A protein surface that mixes acidic side chains with aromatic rings and exposed β-strand backbone poses a chemical problem: a binder must cover the nonpolar parts without stranding the polar groups that lose their water. The surface here belongs to a YopX protein domain-containing protein from Maribacter sp., possibly a single domain of it, and the binder is a nanobody. All structures and binding outcomes below come from computation, not from measurement.

Target sequence: MKSQELRIGNWVDFEYGETERTYGFETQIEDAEDLVQIEHGNMKCRAIPLTKEWLEKFGFVKKTHSYTKDRISIKEQRKGYYFYHTGMEIKYVHQVQNLYYALTNEELTLKDETVIKD

Starting nanobody: QVQLVESGGGLVQAGDSLRLSCAASGRTRRSGNTGWFRQALGKEREFVAVIRGRTGNTYYTDSVKGRFTISRDNAKNTVYLQMNSLKPEDTAVYYCARTERSPLSGYYEEYVYAYWGQGTQVTVSS

Structure prediction before any mutation:
């Protein structure tokens, strides 16, 4: 993943521990130092595949053919998600964040997470 | 390097309240989550509560919901666990822990926590 694809606030999957505790966890890029470390290969991170659960966390609402927020529509097709206006495939969470920012000048935020209930 | 120091533990009777503190020193990311875990004698350490640094959202294990409240004072870099209506089954060593970053999930899992305190004993007699 190239740092030029990323912005502060993008969600990525950080790989921790190269020994017995190699785990990934999803977190946000917090500052320019993170971007430098990613570019230099000093921080191992992976793009997060886009899912309907992620779109819902960002506040997109399911329609018959798409997920929509603030007039931005993302079509759900057999094998992926596509921006309505261009047909461009959107594969990753950070890509939807950057598309939304480019079109609205606003950052996507997670809506309140569901409280874990028993 | 981050250091966590718990305080506020002690011996109390069932129904009493205690307030635990977790003071962090060193260079911390404001976005880090602070959690409380506890380990009763002969049992595995278990998740109790977490406050997420980025949002302030809180989450609790079911057995403490409604009785325990986690809160923070960012100026003091300190997180509190207010424990009300204590029961003998709350007896344990309580550890505070802090993540390096703000992971989206896994806040109940020990592996996401980079820093741990030494623990403070809470004993609740009947």
């Amino acid at each position: 993943m190239k740092s030029q694809e990323l912005r502060i606030g993008n969600w990525v999957d950080f790989e921790y521990g190269e020994t017995e505790r190699t785990y990934g966890f999803e977190t946000q890029i917090e500052d320019a130092e993170d971007l430098v470390q990613i570019e230099h290969g000093n921080m191992k991170c992976r793009a997060i595949p886009l899912t309907k659960e992620w779109l819902e966390k960002f506040g997109f609402v399911k329609k018959t053919h798409s997920y929509t927020k603030d007039r931005i529509s993302i079509k759900e097709q057999r094998k992926g998600y596509y921006f309505y206006h261009t047909g461009m495939e959107i594969k990753y969470v950070h890509q939807v964040q950057n598309l939304y920012y480019a079109l609205t000048n606003e950052e996507l935020t997670l809506k309140d997470e569901t409280v874990i209930k028993d | 390097q981050v250091q966590l120091v718990e305080s506020g533990g002690g011996l109390v009777q069932a129904g009493d309240s205690l307030r635990l503190s977790c003071a962090a020193s060193g260079r911390t990311r404001r976005s880090g989550n602070t959690g409380w875990f506890r380990q009763a004698l002969g049992k595995e350490r278990e998740f109790v509560a977490v406050i997420r640094g980025r949002t302030g959202n809180t989450y609790y294990t079911d057995s403490v919901k409604g009785r325990f409240t986690i809160s923070r004072d960012n100026a003091k870099n300190t997180v509190y666990l207010q424990m009300n209506s204590l029961k003998p089954e709350d007896t344990a060593v309580y550890y505070c822990a802090r993540t390096e970053r703000s992971p989206l999930s896994g806040y109940y899992e020990e592996y996401v926590y980079a820093y741990w305190g030494q623990g403070t004993q809470v004993t609740v007699s009947s």

Residues are numbered sequentially along each chain, not by an antibody scheme. Initially, the nanobody's R29, S31, R52 and R54, in CDR1 and CDR2, face a polar region including the target's Q28, E30, D31, D34 and E113. Its CDR3 runs along the target strand containing F25, E26 and T27. Each trial edits the best design so far, called the reference.

## Trial 1: Positions 30, 57 and 112

With R30->S/N57->K/V112->I, one edit in each CDR, predicted affinity rises. Position 30 has no stable contact before or after, and K57 only grazes the target's E113 and T114. Unlike the valine, I112 packs against the target's F25 and makes a backbone hydrogen bond to Y16. The binder's R101 also gains a hydrogen bond to the target's Q28 backbone. Isoleucine's extra carbon may improve the fit, but the credit cannot be divided. All three edits enter the reference.

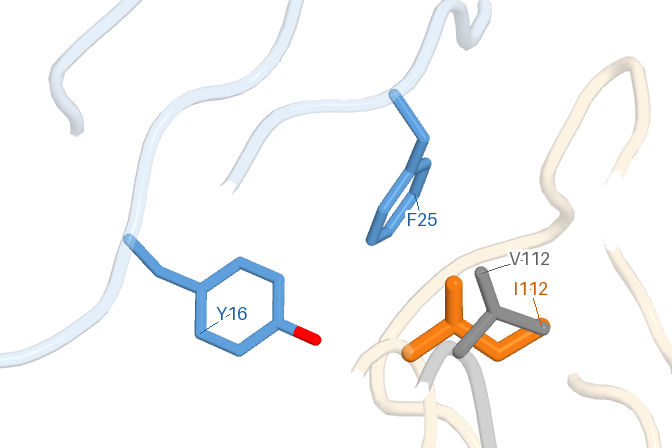
V112->I beside the target's Y16 and F25, with the old side chain gray, the new one orange and target residues blue. Each close-up shows one of several predicted models, with close polar atoms joined by dashes; the description keeps to bonds found in a majority of the models.

## Trial 2: Positions 31 and 111

S31->A/Y111->F is predicted to impair binding severely. In the reference, S31 of CDR1 hydrogen-bonds to the target's E30, while Y111 of CDR3 rests on Y23 and bonds through its backbone to Y16. Each edit removes a hydroxyl. Serine's has an evident partner, making it the likelier loss, but the variant has no reliable pose in which to check this. The reference stands.

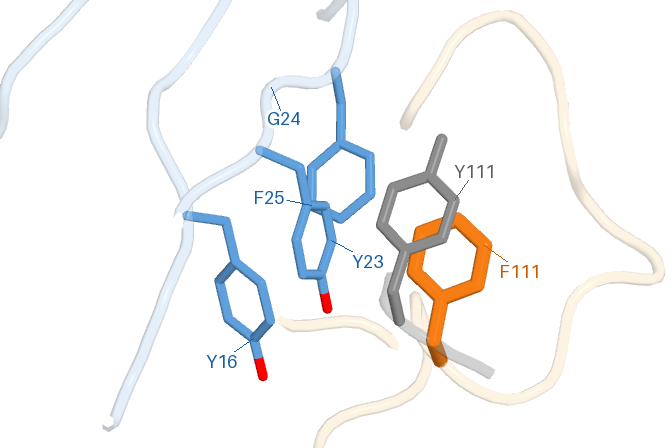
Y111->F with the target's Y16, Y23, G24 and F25.

## Trial 3: Positions 101, 104 and 111

Predicted affinity falls sharply with R101->M/L104->F/Y111->L, all in CDR3. R101 packs against the target's F14, T27 and M43, hydrogen-bonds to the Q28 backbone and forms a salt bridge with D34. Methionine can imitate only the packing. L104 lies against the target's W11, E26 and W54, where phenylalanine may be too bulky, and leucine at 111 offers no ring to the target's Y23. No dependable pose emerges to separate these possibilities, and the edits are dropped.

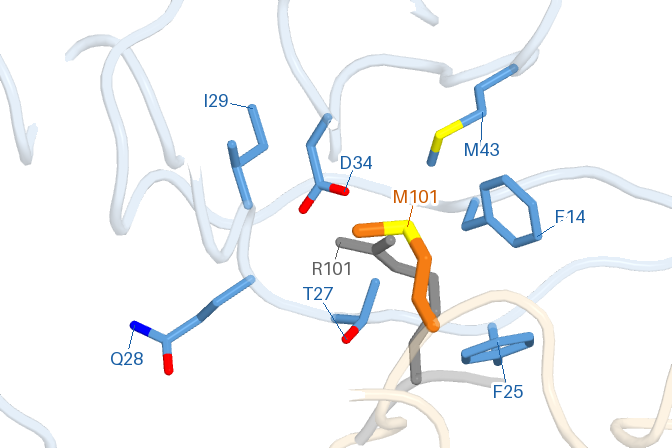
R101->M among the target's F14, T27, Q28, D34 and M43.

## Trial 4: Positions 54, 104 and 111

R54->G/L104->I/Y111->W is expected to hurt badly. Glycine removes the salt bridge that R54 of CDR2 makes with the target's E113 in this reference. In CDR3, isoleucine moves a branch next to the main chain, where L104 pairs backbone to backbone with the target's E26, and tryptophan enlarges the ring beside Y23. The variant cannot be placed with confidence, so the cause stays open and the reference is unchanged.

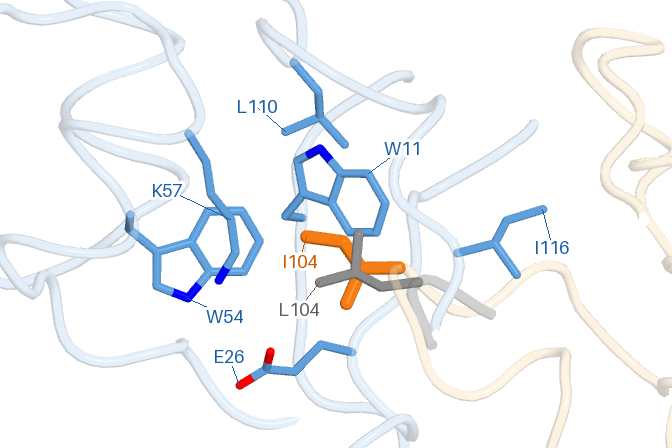
L104->I near the target's W11, E26 and W54.

## Trial 5: Positions 52, 59 and 111

The combination R52->H/Y59->F/Y111->W brings a large fall in predicted affinity. R52 of CDR2 forms a salt bridge with the target's E113, which a shorter, mostly neutral histidine is unlikely to reproduce. Y59, in the same loop, only brushes the target's T114. Tryptophan at 111 is shared with trial 4, but neither trial isolates it or yields a trustworthy pose. The variant is set aside.

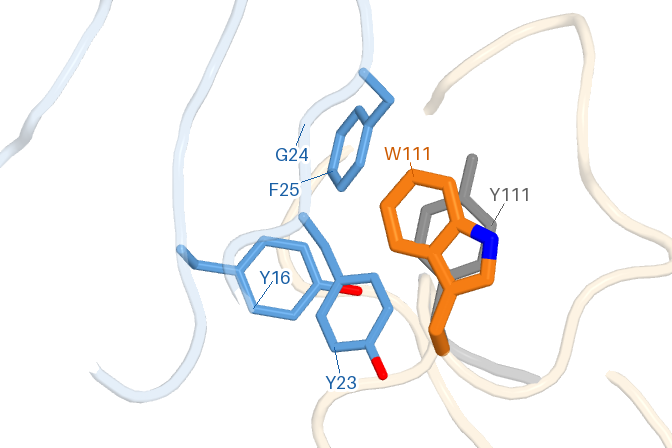
Y111->W laid onto the earlier design's pose, with the target's Y16, Y23 and F25.

## Trial 6: Position 100

E100->P, in CDR3, is predicted to improve binding. The glutamate has no lasting contact, whereas proline packs against the target's F14 and F25. A compact nonpolar ring probably suits these aromatics better than a carboxylate, and it may also stiffen the loop. Elsewhere, the binder's R101 gains a salt bridge to the target's E30 and S105 settles against T114, although the binder's D62 approaches the like-charged D118. P100 is carried forward.

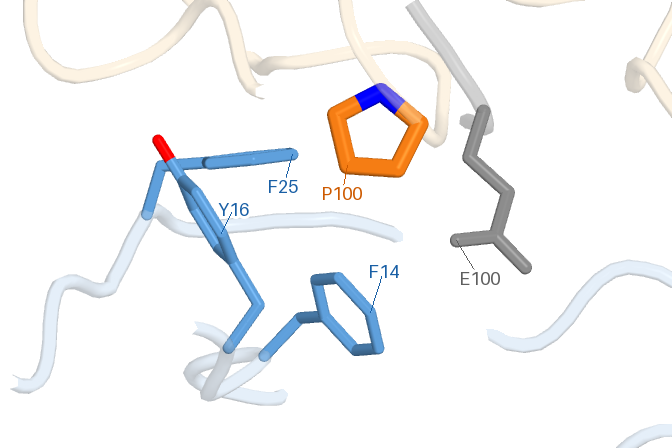
E100->P against the target's F14, Y16 and F25.

## Trial 7: Positions 100 and 113

Predicted affinity falls steeply after P100->I/Y113->W, both in CDR3. Isoleucine keeps position 100 nonpolar but gives up proline's shape and backbone restraint beside the target's F14 and F25. The binder's Y113, only lightly touching the target's Y16, becomes a larger ring. With no credible pose to inspect, either edit could be responsible, and neither is kept.

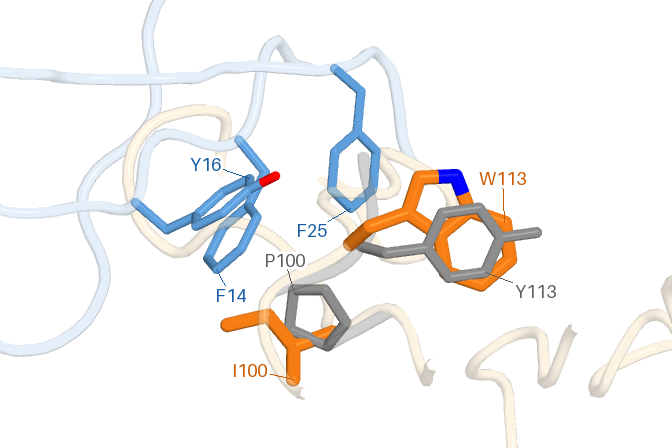
P100->I/Y113->W laid onto the earlier design's pose, near the target's F14, Y16 and F25.

## Trial 8: Position 113

On its own, Y113->V is expected to hurt greatly. The tyrosine's faint contact with the target's Y16 gives way to an equally faint one between valine and E18. However, the whole pose shifts, and the binder's P100 and R101 lose their packing on the target's F14 and M43, respectively. Y113 may therefore support the shape of CDR3, a role its direct contacts would not reveal. The tyrosine stays.

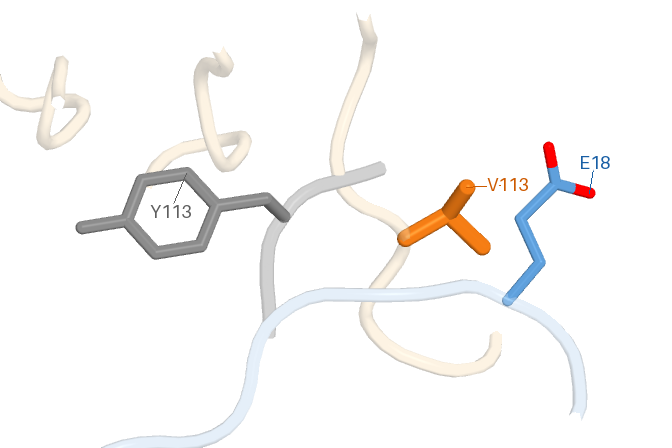
Y113->V with the old binder laid onto the new pose, beside the target's E18.

## Trial 9: Position 55

T55->V, in CDR2, leaves predicted affinity essentially unchanged. Replacing a hydroxyl with a methyl removes a marginal contact with the target's E113. The binder's R52 also loses its salt bridge to E113, S105 leaves the target's T114, and D62 moves away from D118. These changes may be minor or may offset one another. The reference keeps T55.

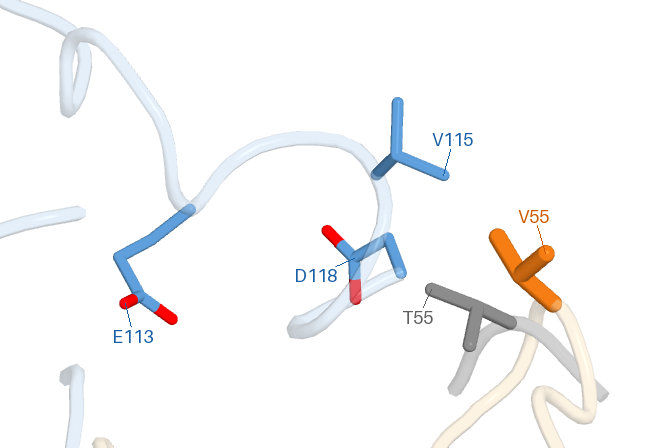
T55->V with the target's E113, V115 and D118.

## Trial 10: Position 29

R29->H, in CDR1, is predicted to impair binding. Arginine forms salt bridges with the target's E30 and D34, while histidine holds no persistent contact, probably for lack of reach and charge. The binder's S105 and Y108 also lose their packing on the target's T114 and I116. The edit is not adopted.

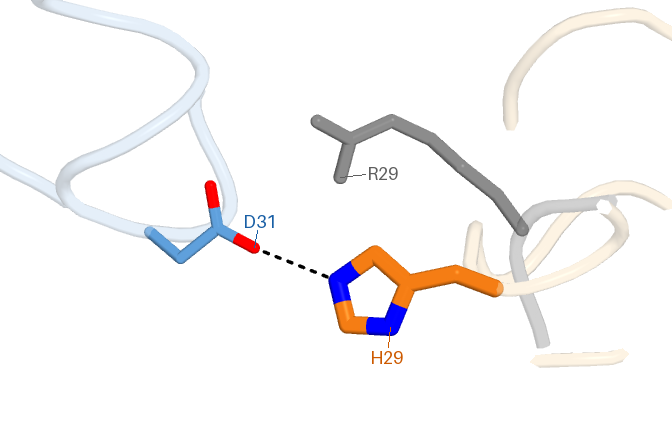
R29->H with the old binder laid onto the new pose, near the target's D31.

## Trial 11: Position 29 again

With R29->N, predicted affinity falls. Asparagine can form hydrogen bonds, but it is short and neutral, and here it merely skims the target's E30. The binder's S105 again leaves the target's T114, but that happens without penalty in trial 9. The lost salt bridges are thus the better explanation for both substitutions, and R29 remains.

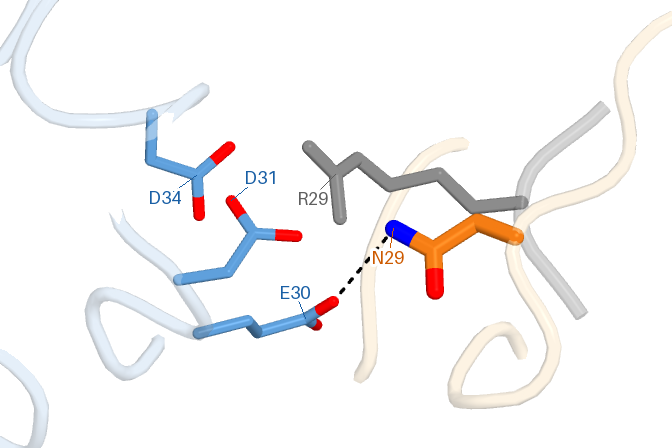
R29->N facing the target's E30, D31 and D34.

## Trial 12: Positions 104, 105 and 111

A major loss of predicted affinity follows L104->P/S105->V/Y111->F in CDR3. Proline lacks both an amide hydrogen and leucine's reach, so it could disrupt the backbone pairing with the target's E26 and the packing on W11 and W54. Valine adds bulk where S105 meets the target's T114, and phenylalanine removes the hydroxyl at 111. These remain inferences, since no pose is convincing. The reference is retained.

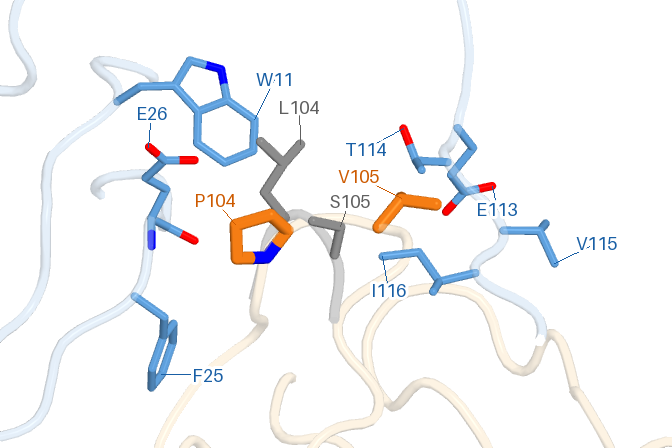
L104->P/S105->V laid onto the earlier design's pose, with the target's W11, E26 and T114.

## Trial 13: Positions 100 and 107

P100->F/Y107->L, another CDR3 pair, is expected to hurt. Phenylalanine keeps contact with the target's F14 but not F25, so a larger ring does not mean wider packing. Y107 hydrogen-bonds to the target's T114 backbone, whereas leucine only grazes I116. Packing by the binder's R101, S105 and Y108 is also reduced. Either edit may contribute, and both are discarded.

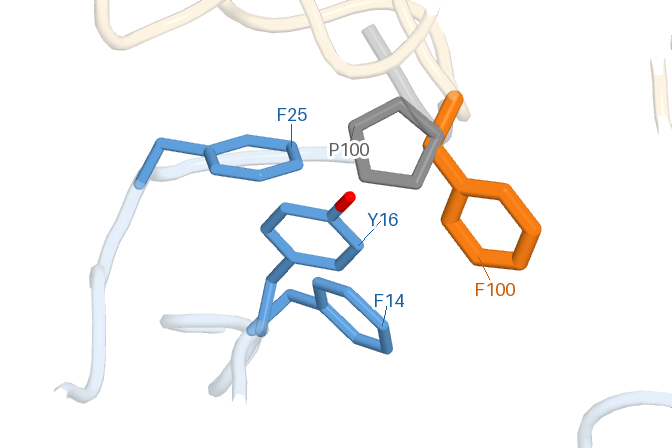
P100->F beside the target's F14, Y16 and F25.

## Trial 14: Positions 32 and 54

G32->A/R54->K is predicted to improve binding. Position 32, in CDR1, has no regular contact as either residue, although alanine may limit the loop's flexibility. In CDR2, lysine keeps the positive charge but exchanges arginine's salt bridge with the target's E113 for a hydrogen bond to Q28. The binder's R101 gains a hydrogen bond to the target's T27 and loses its bridge to E30, while D62 is no longer near the like-charged D118. These trades do not clearly explain the gain. Both edits join the reference.

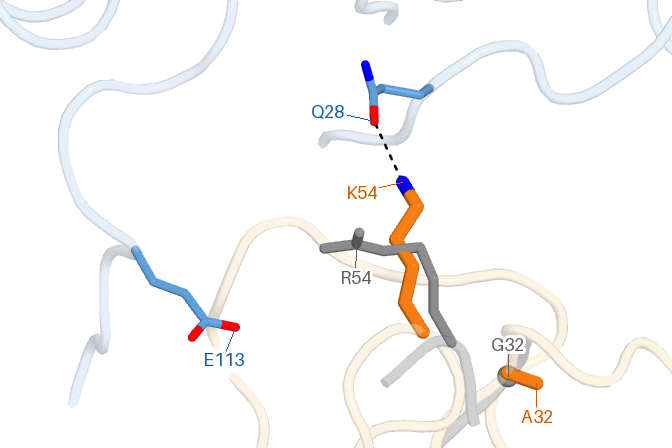
G32->A/R54->K with the target's Q28 and E113.

## Trial 15: Positions 101, 104 and 105

Predicted affinity drops heavily with R101->Q/L104->F/S105->E in CDR3. Glutamine cannot replace R101's salt bridge to the target's D34, and phenylalanine may crowd W11 and W54. S105, now lying against the target's I116, becomes a carboxylate near an already acidic segment. The pose is too uncertain to rank these liabilities, and the reference holds.

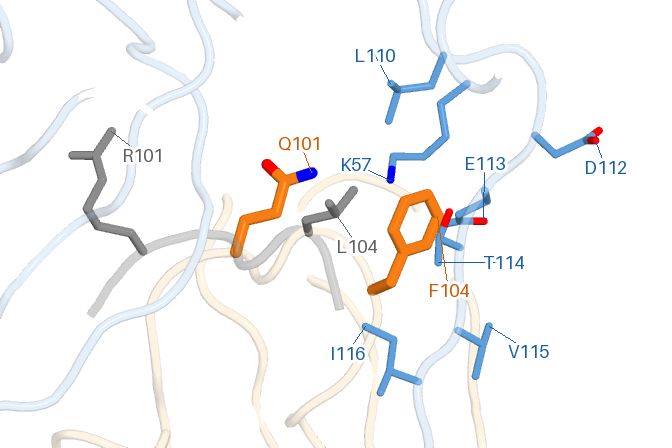
R101->Q/L104->F laid onto the earlier design's pose, with target residues including K57, L110, E113 and I116.

## Trial 16: Position 111

Y111->W alone makes no appreciable difference to predicted affinity. Tryptophan keeps the packing on the target's Y23 and extends it to Y16 and F25, but the backbone hydrogen bond to Y16 is no longer seen. The two effects may cancel. This tolerance suggests that the accompanying edits drive the losses in trials 4 and 5, although the reference has since changed. Y111 is kept.

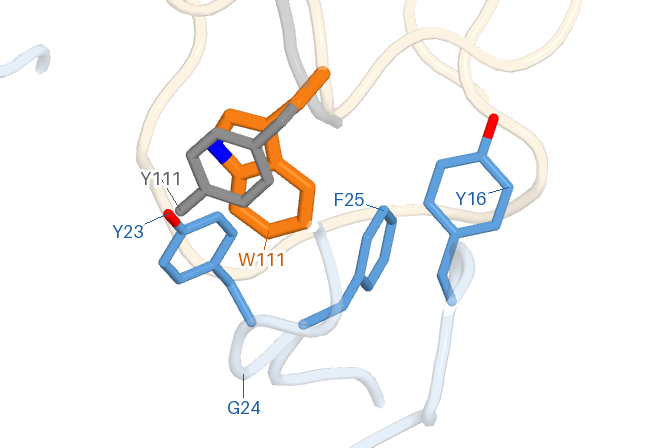
Y111->W against the target's Y16, Y23 and F25.

## The resulting design

The best design is that of trial 14, carrying R30->S/G32->A/R54->K/N57->K/E100->P/V112->I. Its predicted binding is far better than that of the starting nanobody, and its interface is modelled with confidence.

Final nanobody: QVQLVESGGGLVQAGDSLRLSCAASGRTRSSANTGWFRQALGKEREFVAVIRGKTGKTYYTDSVKGRFTISRDNAKNTVYLQMNSLKPEDTAVYYCARTPRSPLSGYYEEYIYAYWGQGTQVTVSS

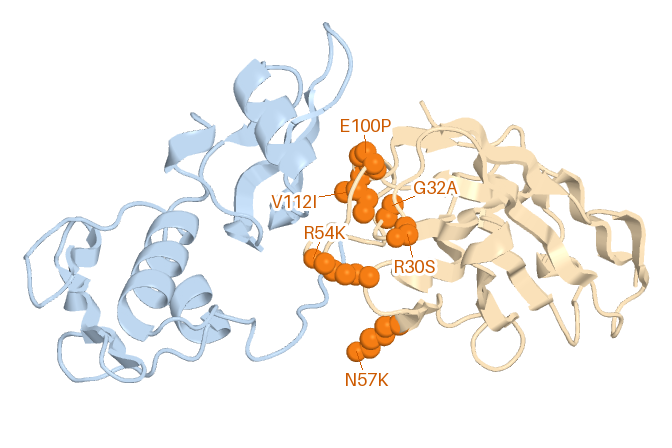
The final complex, with the target pale blue, the binder pale orange and side chains that differ from the start as orange spheres.

The predictions favor a binder whose CDR3 covers the target's aromatic residues and hydrogen-bonds to its strands. Proline suits binder position 100, against the target's F14, Y16 and F25, and isoleucine at 112 is a plausible complement. Position 111 accepts tyrosine or tryptophan beside the target's Y23. The binder's Y113 appears important despite its scant contact. R101, which links aromatic packing to the target's D34, and L104, against the target's W11, E26 and W54, look central, although they are only ever replaced alongside other edits.

Around this core, the predictions favor long, positive side chains facing the target's acids, most clearly arginine at binder position 29 for E30 and D34. The best design also pairs its S31 with the target's E30, R52 with E113 and K54 with Q28. The clearest changes to avoid are a shorter, neutral residue at 29 and valine at 113. Combinations that replace the binder's S31, R52, P100, R101 or L104 also fare poorly in the predictions, without showing which edit is at fault.